Biochemist: The target is a DUF5348 domain-containing protein from Sporolactobacillus: MNTPDEMYYNPERDRWTVDYQGHPCELHCGIGFDLIVGYYYLNCTLEFGNCWYVFTEGVRFNLNKKQRYQVIL

The starting nanobody, numbered sequentially, is: EVQLLESGGGEVQPGGSLRLSCAASGFTSSGSRMSWYRQAPGKQREWVSVILAGGRTSYAESVKGRFTISRDNAKNTLYLQMSSLRAEDTAVYYCAKLSFSGGDPANYWGQGTLVTVKP

Structural biologist: All structures and binding outcomes here are computed rather than measured.

Biochemist: Is R33W in the binder a neutral mutation?

Structural biologist: No, it's predicted to be highly detrimental. In CDR1, Arg33 forms a salt bridge with target Asp34, hydrogen-bonds to Ile72's backbone and lies against Gly32, Phe33 and Leu73. Tryptophan yields no reliable pose, perhaps because its rigid ring is too bulky.

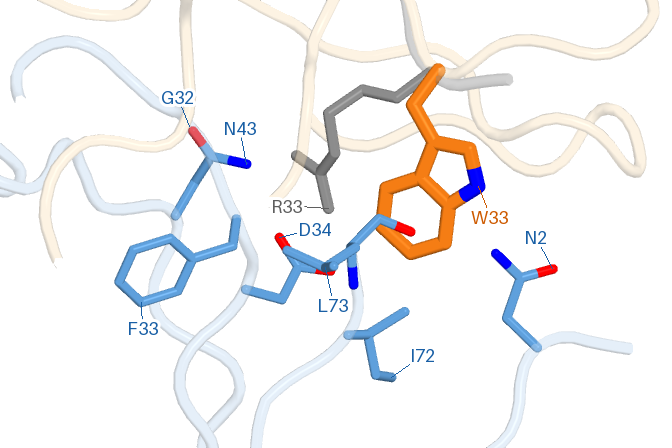
R33W overlaid on the earlier pose, with the old side chain gray, the new orange, and target residues including Asp34 and Ile72 blue. Dashes in these pictures mark polar contacts in a single prediction; the text goes by what most predictions agree on, which may be fewer bonds.

Biochemist: If we make G54K, do we lose affinity?

Structural biologist: No, predicted affinity is kept. Gly54 in CDR2 grazes target Asn2, while lysine rests against Met1 and Asn2. Binder Asn107 loses contact with target Ile31, and with no net gain, the incumbent stays.

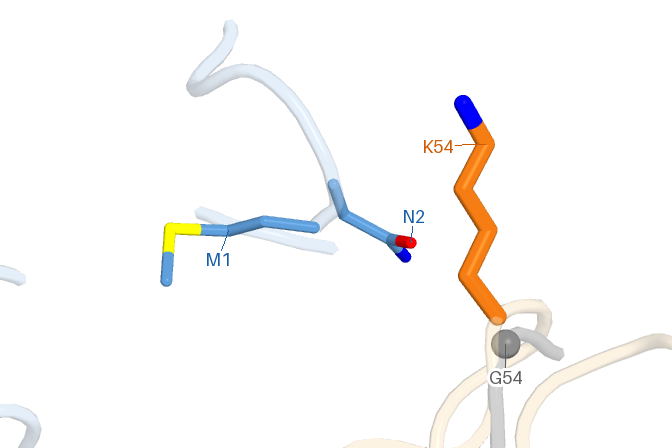
G54K beside target Met1 and Asn2.

Biochemist: Does F100L damage binding?

Structural biologist: It does; modelled binding suffers. Phe100 in CDR3 leans on target Tyr20. The mutant cannot be placed confidently, so the value of pairing aromatic rings is only an inference.

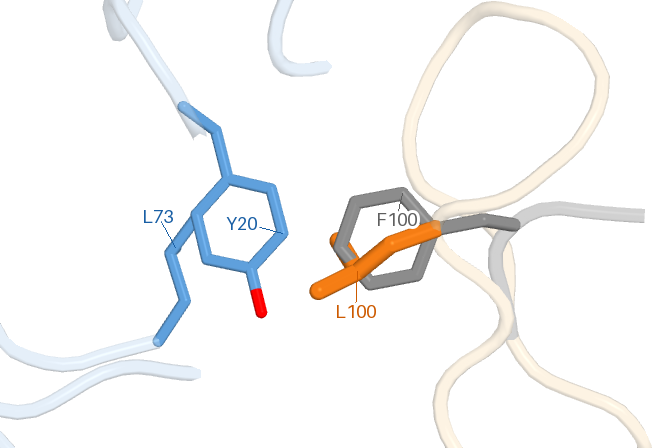
F100L near target Tyr20 and Leu73.

Biochemist: Is the P105A mutant a stronger binder?

Structural biologist: Yes, it's predicted to be stronger, and becomes the incumbent. Pro105 in CDR3 touches target Cys25, whereas alanine makes backbone-to-backbone hydrogen bonds with target Glu26 and His28. Neighbouring contacts shift, with binder Gly103 replacing Asp104 in bonding to that glutamate's backbone. Proline lacks an amide hydrogen, which probably hinders this pairing.

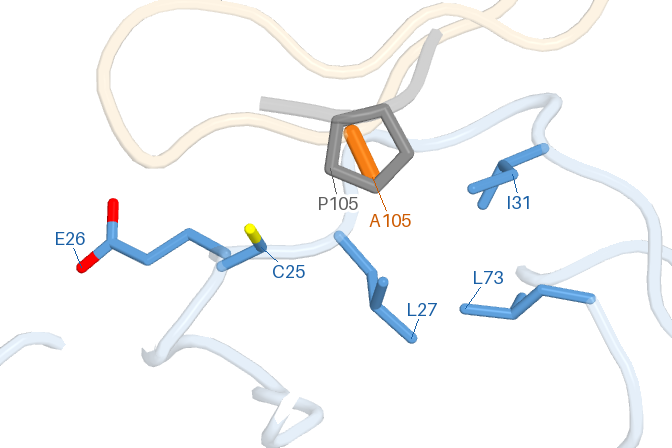
P105A near target Cys25, Glu26 and Leu27.

Biochemist: Relative to the incumbent, would L52R with R56S raise or lower binding?

Structural biologist: Raise it, the predictions say, so both carry forward. Leu52 only brushes target Asp34, but Arg52 takes over Arg56's salt bridge to it, while Ser56 makes no lasting contact. Position 52 may present the charge better, though neither CDR2 mutation is made alone.

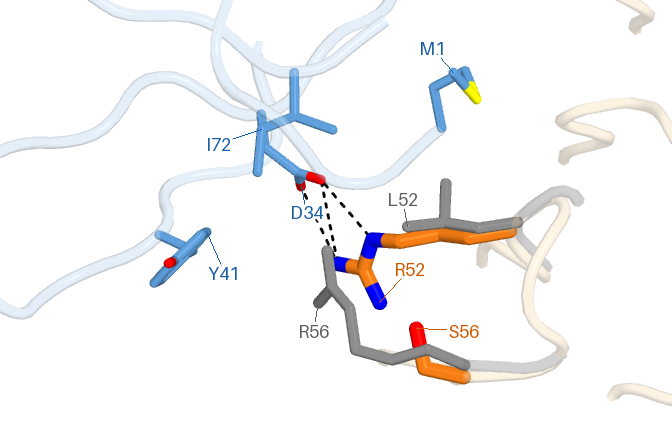
L52R and R56S around target Asp34 and Tyr41.

Biochemist: After R33M, how well does the nanobody bind?

Structural biologist: About as well as before, by prediction, so Arg33 stays. Methionine trades contacts with target Phe33, Asp34 and Ile72 for Leu73. Binder Leu98 and Asn107 lose contacts, but binder Tyr37 gains hydrogen bonds to the target backbone and Glu46 meets target Phe55. Those gains and Arg52's remaining salt bridge may compensate.

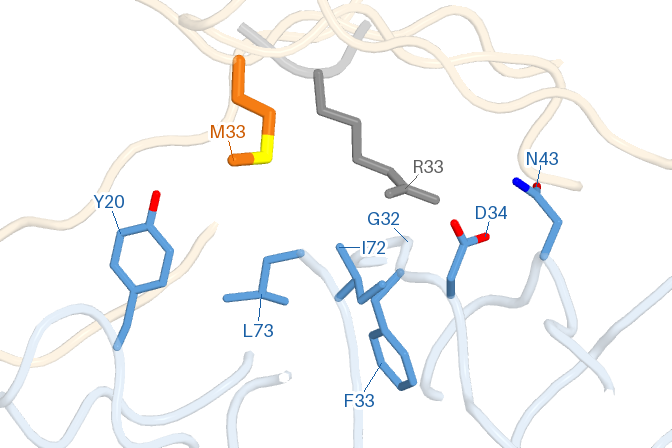
R33M near target Phe33, Asp34 and Leu73.

Biochemist: Is R52N neutral as far as binding goes?

Structural biologist: No, computed binding is far worse. The salt bridge to target Asp34 disappears, as does binder Arg33's bond to target Ile72. Asparagine finds no stable partner, suggesting this position needs reach and positive charge.

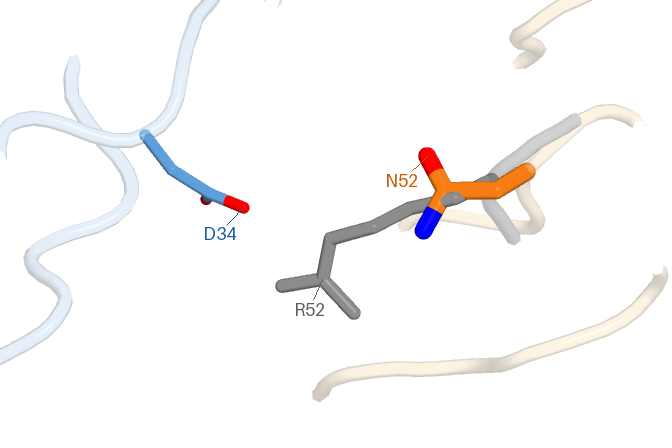
R52N beside target Asp34.

Biochemist: If we make F100S and N107D, do we lose affinity?

Structural biologist: Yes, predicted affinity falls sharply, with no trustworthy pose. In the incumbent, Phe100 contacts target Tyr20 and Leu73, and Asn107 hydrogen-bonds to target Gly30's backbone. Removing the ring, adding a negative charge, or both could be responsible.

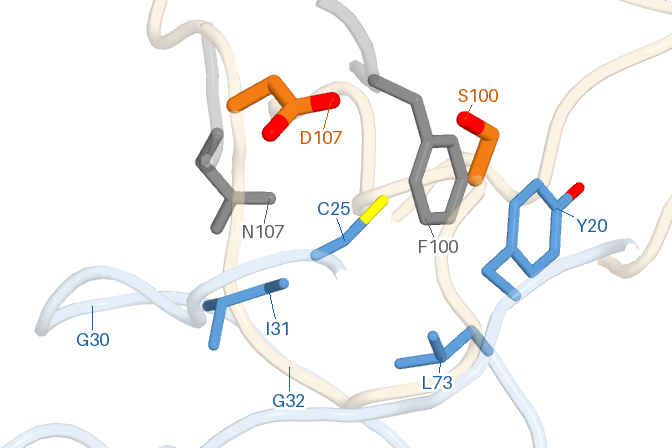
F100S and N107D overlaid on the earlier pose, near target Tyr20 and Gly30.

Biochemist: Assess whether R33D damages binding.

Structural biologist: It does; modelled binding suffers badly. The pose is uncertain, but swapping arginine for aspartate would put a negative charge near target Asp34. Since uncharged methionine is tolerated, repulsion seems a likelier cause than the missing salt bridge alone.

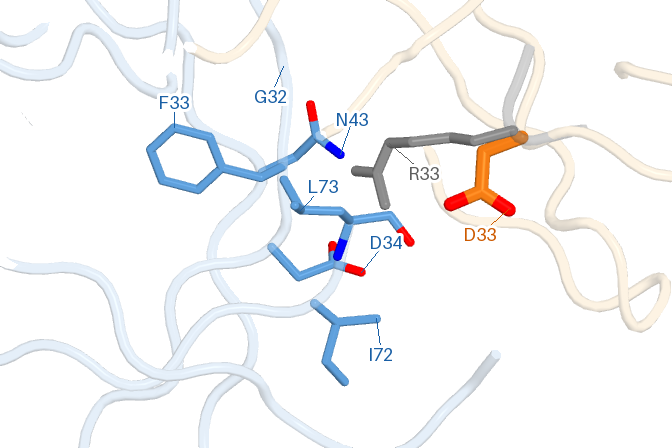
R33D overlaid on the earlier pose, near target Phe33 and Asp34.

Biochemist: Is the A106Y mutant a stronger binder?

Structural biologist: Yes, much stronger in the predictions, making it the incumbent. Both side chains sit against target His28, but tyrosine's ring plausibly covers the histidine more fully than a methyl group can. Binder Asn107 also regains contact with target Ile31.

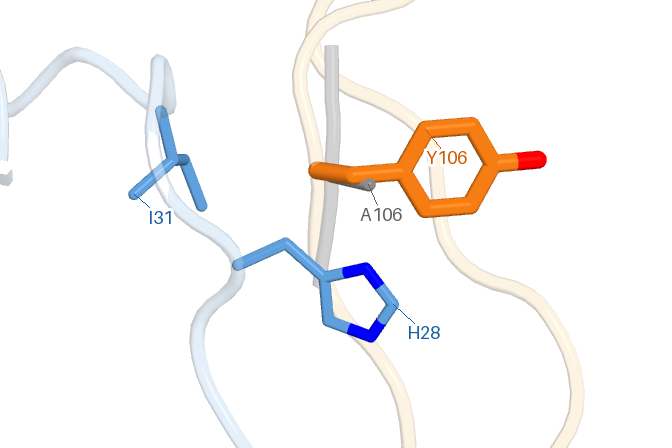
A106Y beside target His28 and Ile31.

Biochemist: Would F100V with D104E be expected to raise or lower binding?

Structural biologist: Lower it, most likely. Valine keeps Phe100's contact with target Tyr20 but misses Cys25 and Leu73. Glu104, like Asp104, hydrogen-bonds to target His28, and it avoids the like charge of target Glu26. Binder Asn107 slips off target Ile31. Lost packing may outweigh the electrostatic relief, but the mutations' effects can't be separated.

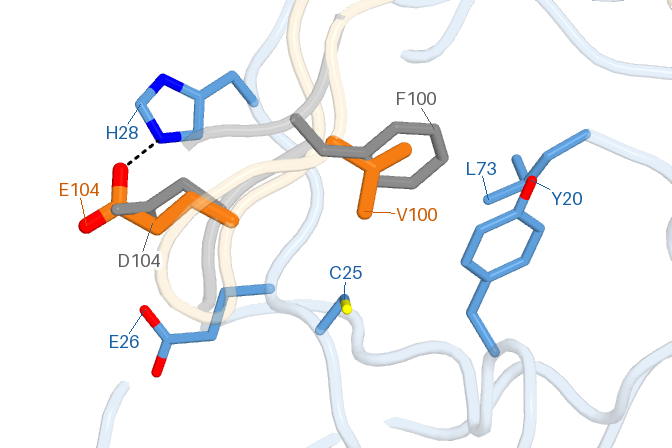
F100V and D104E near target Tyr20, Glu26 and His28.

Biochemist: After Y59V and A105F, how well does it bind?

Structural biologist: Less well than before, by prediction. Binder position 59 skims target Glu57 either way. Phe105 keeps alanine's backbone bonds and adds contacts with target Val18, Tyr20, Cys25, Leu27 and Leu73, while binder Phe100 loses that last partner. The rings may compete, or losing Tyr59 may matter; the contacts don't settle it.

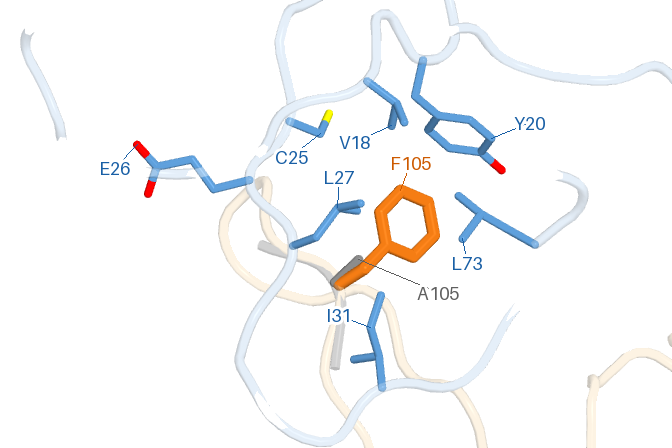
A105F among target Val18, Tyr20, Leu27 and Leu73.

Biochemist: Is L98V with A105Y a neutral change?

Structural biologist: No, it's computed to be very detrimental. Leu98 spans target Ile31 and Leu73, whereas valine reaches only Ile31. Tyr105 keeps the backbone pairing and spreads over the target's hydrophobic patch, but binder Phe100, Arg33 and Gly103 all lose contacts. Shortening one side chain while enlarging another may unsettle the loop.

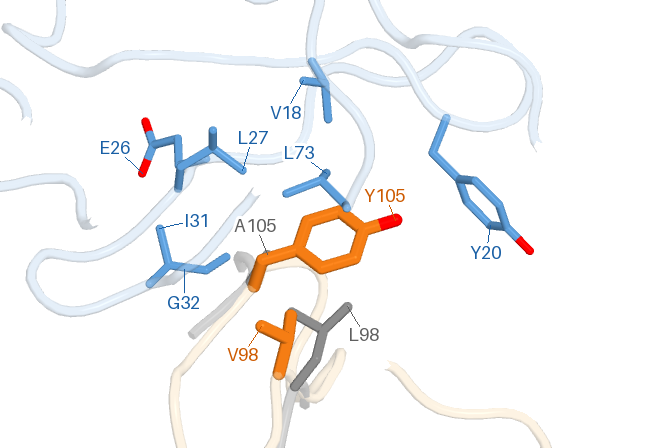
L98V and A105Y near target Leu27, Ile31 and Leu73.

Biochemist: If we make Y106F, do we lose affinity?

Structural biologist: Yes, predicted affinity falls. The ring still meets target His28, while binder Asn107 loses target Ile31 and binder Arg33 gains target Gly32. The hydroxyl seems to matter, although it shows no hydrogen bond to the target in the incumbent.

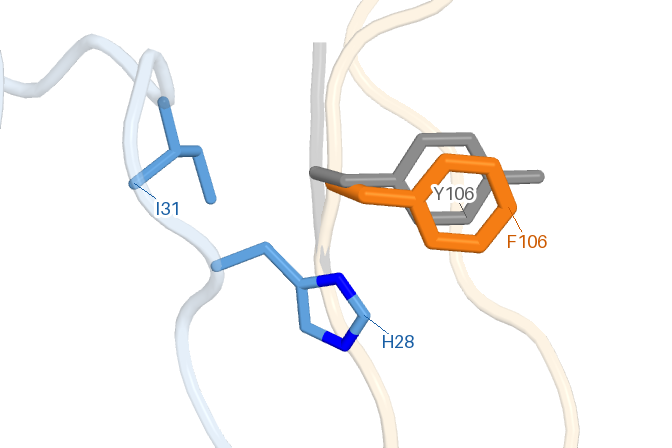
Y106F beside target His28 and Ile31.

Biochemist: Assess whether A105L damages binding.

Structural biologist: It doesn't; modelled binding is stable, and Ala105 stays. Leucine preserves the backbone bonds and reaches target Tyr20, Cys25 and Leu27, but binder Phe100 loses target Leu73, possibly cancelling the gain.

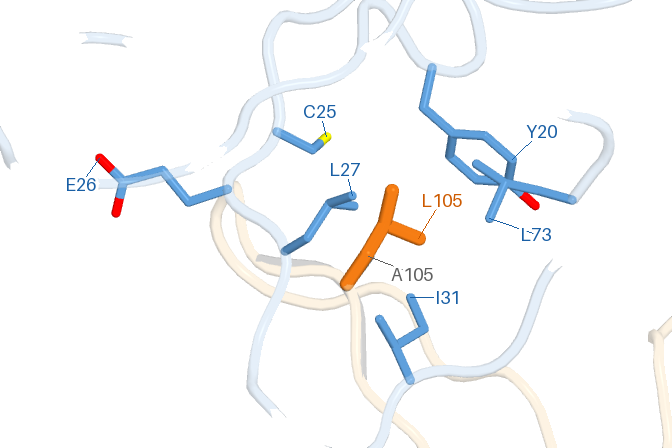
A105L near target Tyr20, Cys25 and Leu27.

Biochemist: Is the mutant with Y106V and N107H a stronger binder?

Structural biologist: No, it's predicted to be far weaker. Val106 still touches target His28, and His107 keeps asparagine's contacts with target Gly30 and Ile31, adding a bond to Gly32's backbone. These contacts don't explain the drop. Losing tyrosine fits the other results at 106, but histidine may contribute.

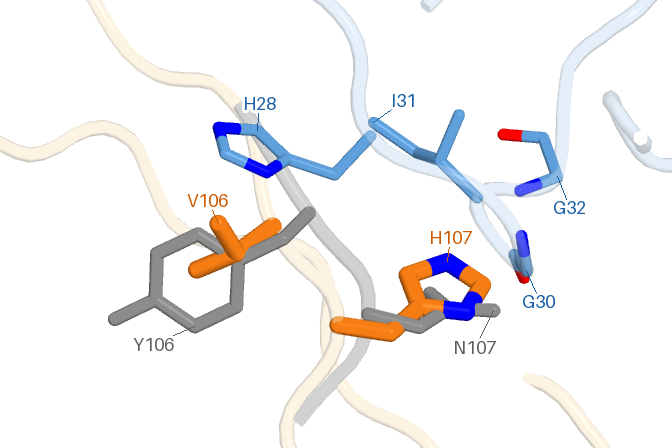
Y106V and N107H near target His28, Gly30 and Gly32.

Biochemist: Relative to the incumbent, would Y59F raise or lower binding?

Structural biologist: Neither; binding is expected to be about unchanged, so Tyr59 stays. Either ring scarcely reaches target Glu57, suggesting this hydroxyl contributes little.

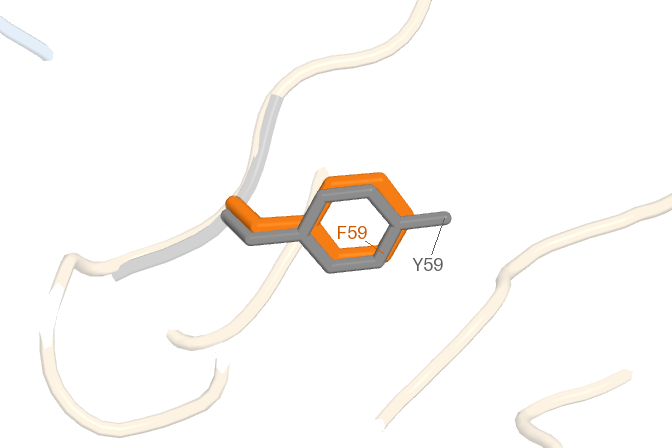
Y59F, with no target residue close enough to draw.

Biochemist: Which design ranks best overall?

Structural biologist: The one carrying L52R, R56S, P105A and A106Y, which has a confidently modelled interface and far better predicted binding than the start: EVQLLESGGGEVQPGGSLRLSCAASGFTSSGSRMSWYRQAPGKQREWVSVIRAGGSTSYAESVKGRFTISRDNAKNTLYLQMSSLRAEDTAVYYCAKLSFSGGDAYNYWGQGTLVTVKP

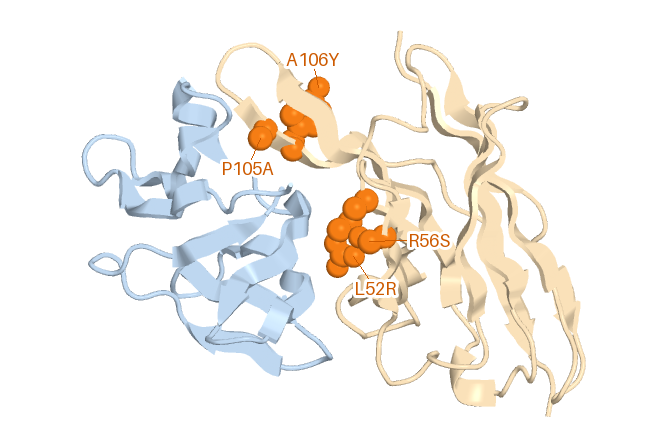
The final complex, with the target pale blue, the binder pale orange and the mutated side chains as orange spheres.

Biochemist: What does this target want from a binder?

Structural biologist: The predictions favor arginine at binder position 52, facing target Asp34, and a CDR3 whose backbone pairs with target Glu26 and His28, with alanine or leucine at 105. They favor tyrosine at 106 against target His28, and Leu98 and Phe100 covering the target's hydrophobic Tyr20, Ile31 and Leu73. Position 33 accepts a long, flexible arginine or methionine. Binder Asp104, Asn107 and framework Gln44, Trp47, Glu61 and Trp109 also make contact, though their individual importance is untested.

The same predictions argue against aspartate or tryptophan at 33, asparagine at 52, proline at 105, and smaller side chains at 100 or 106. Aromatics at 105 appear only in double mutants that fare worse, so their extra contacts are no assurance of a better design.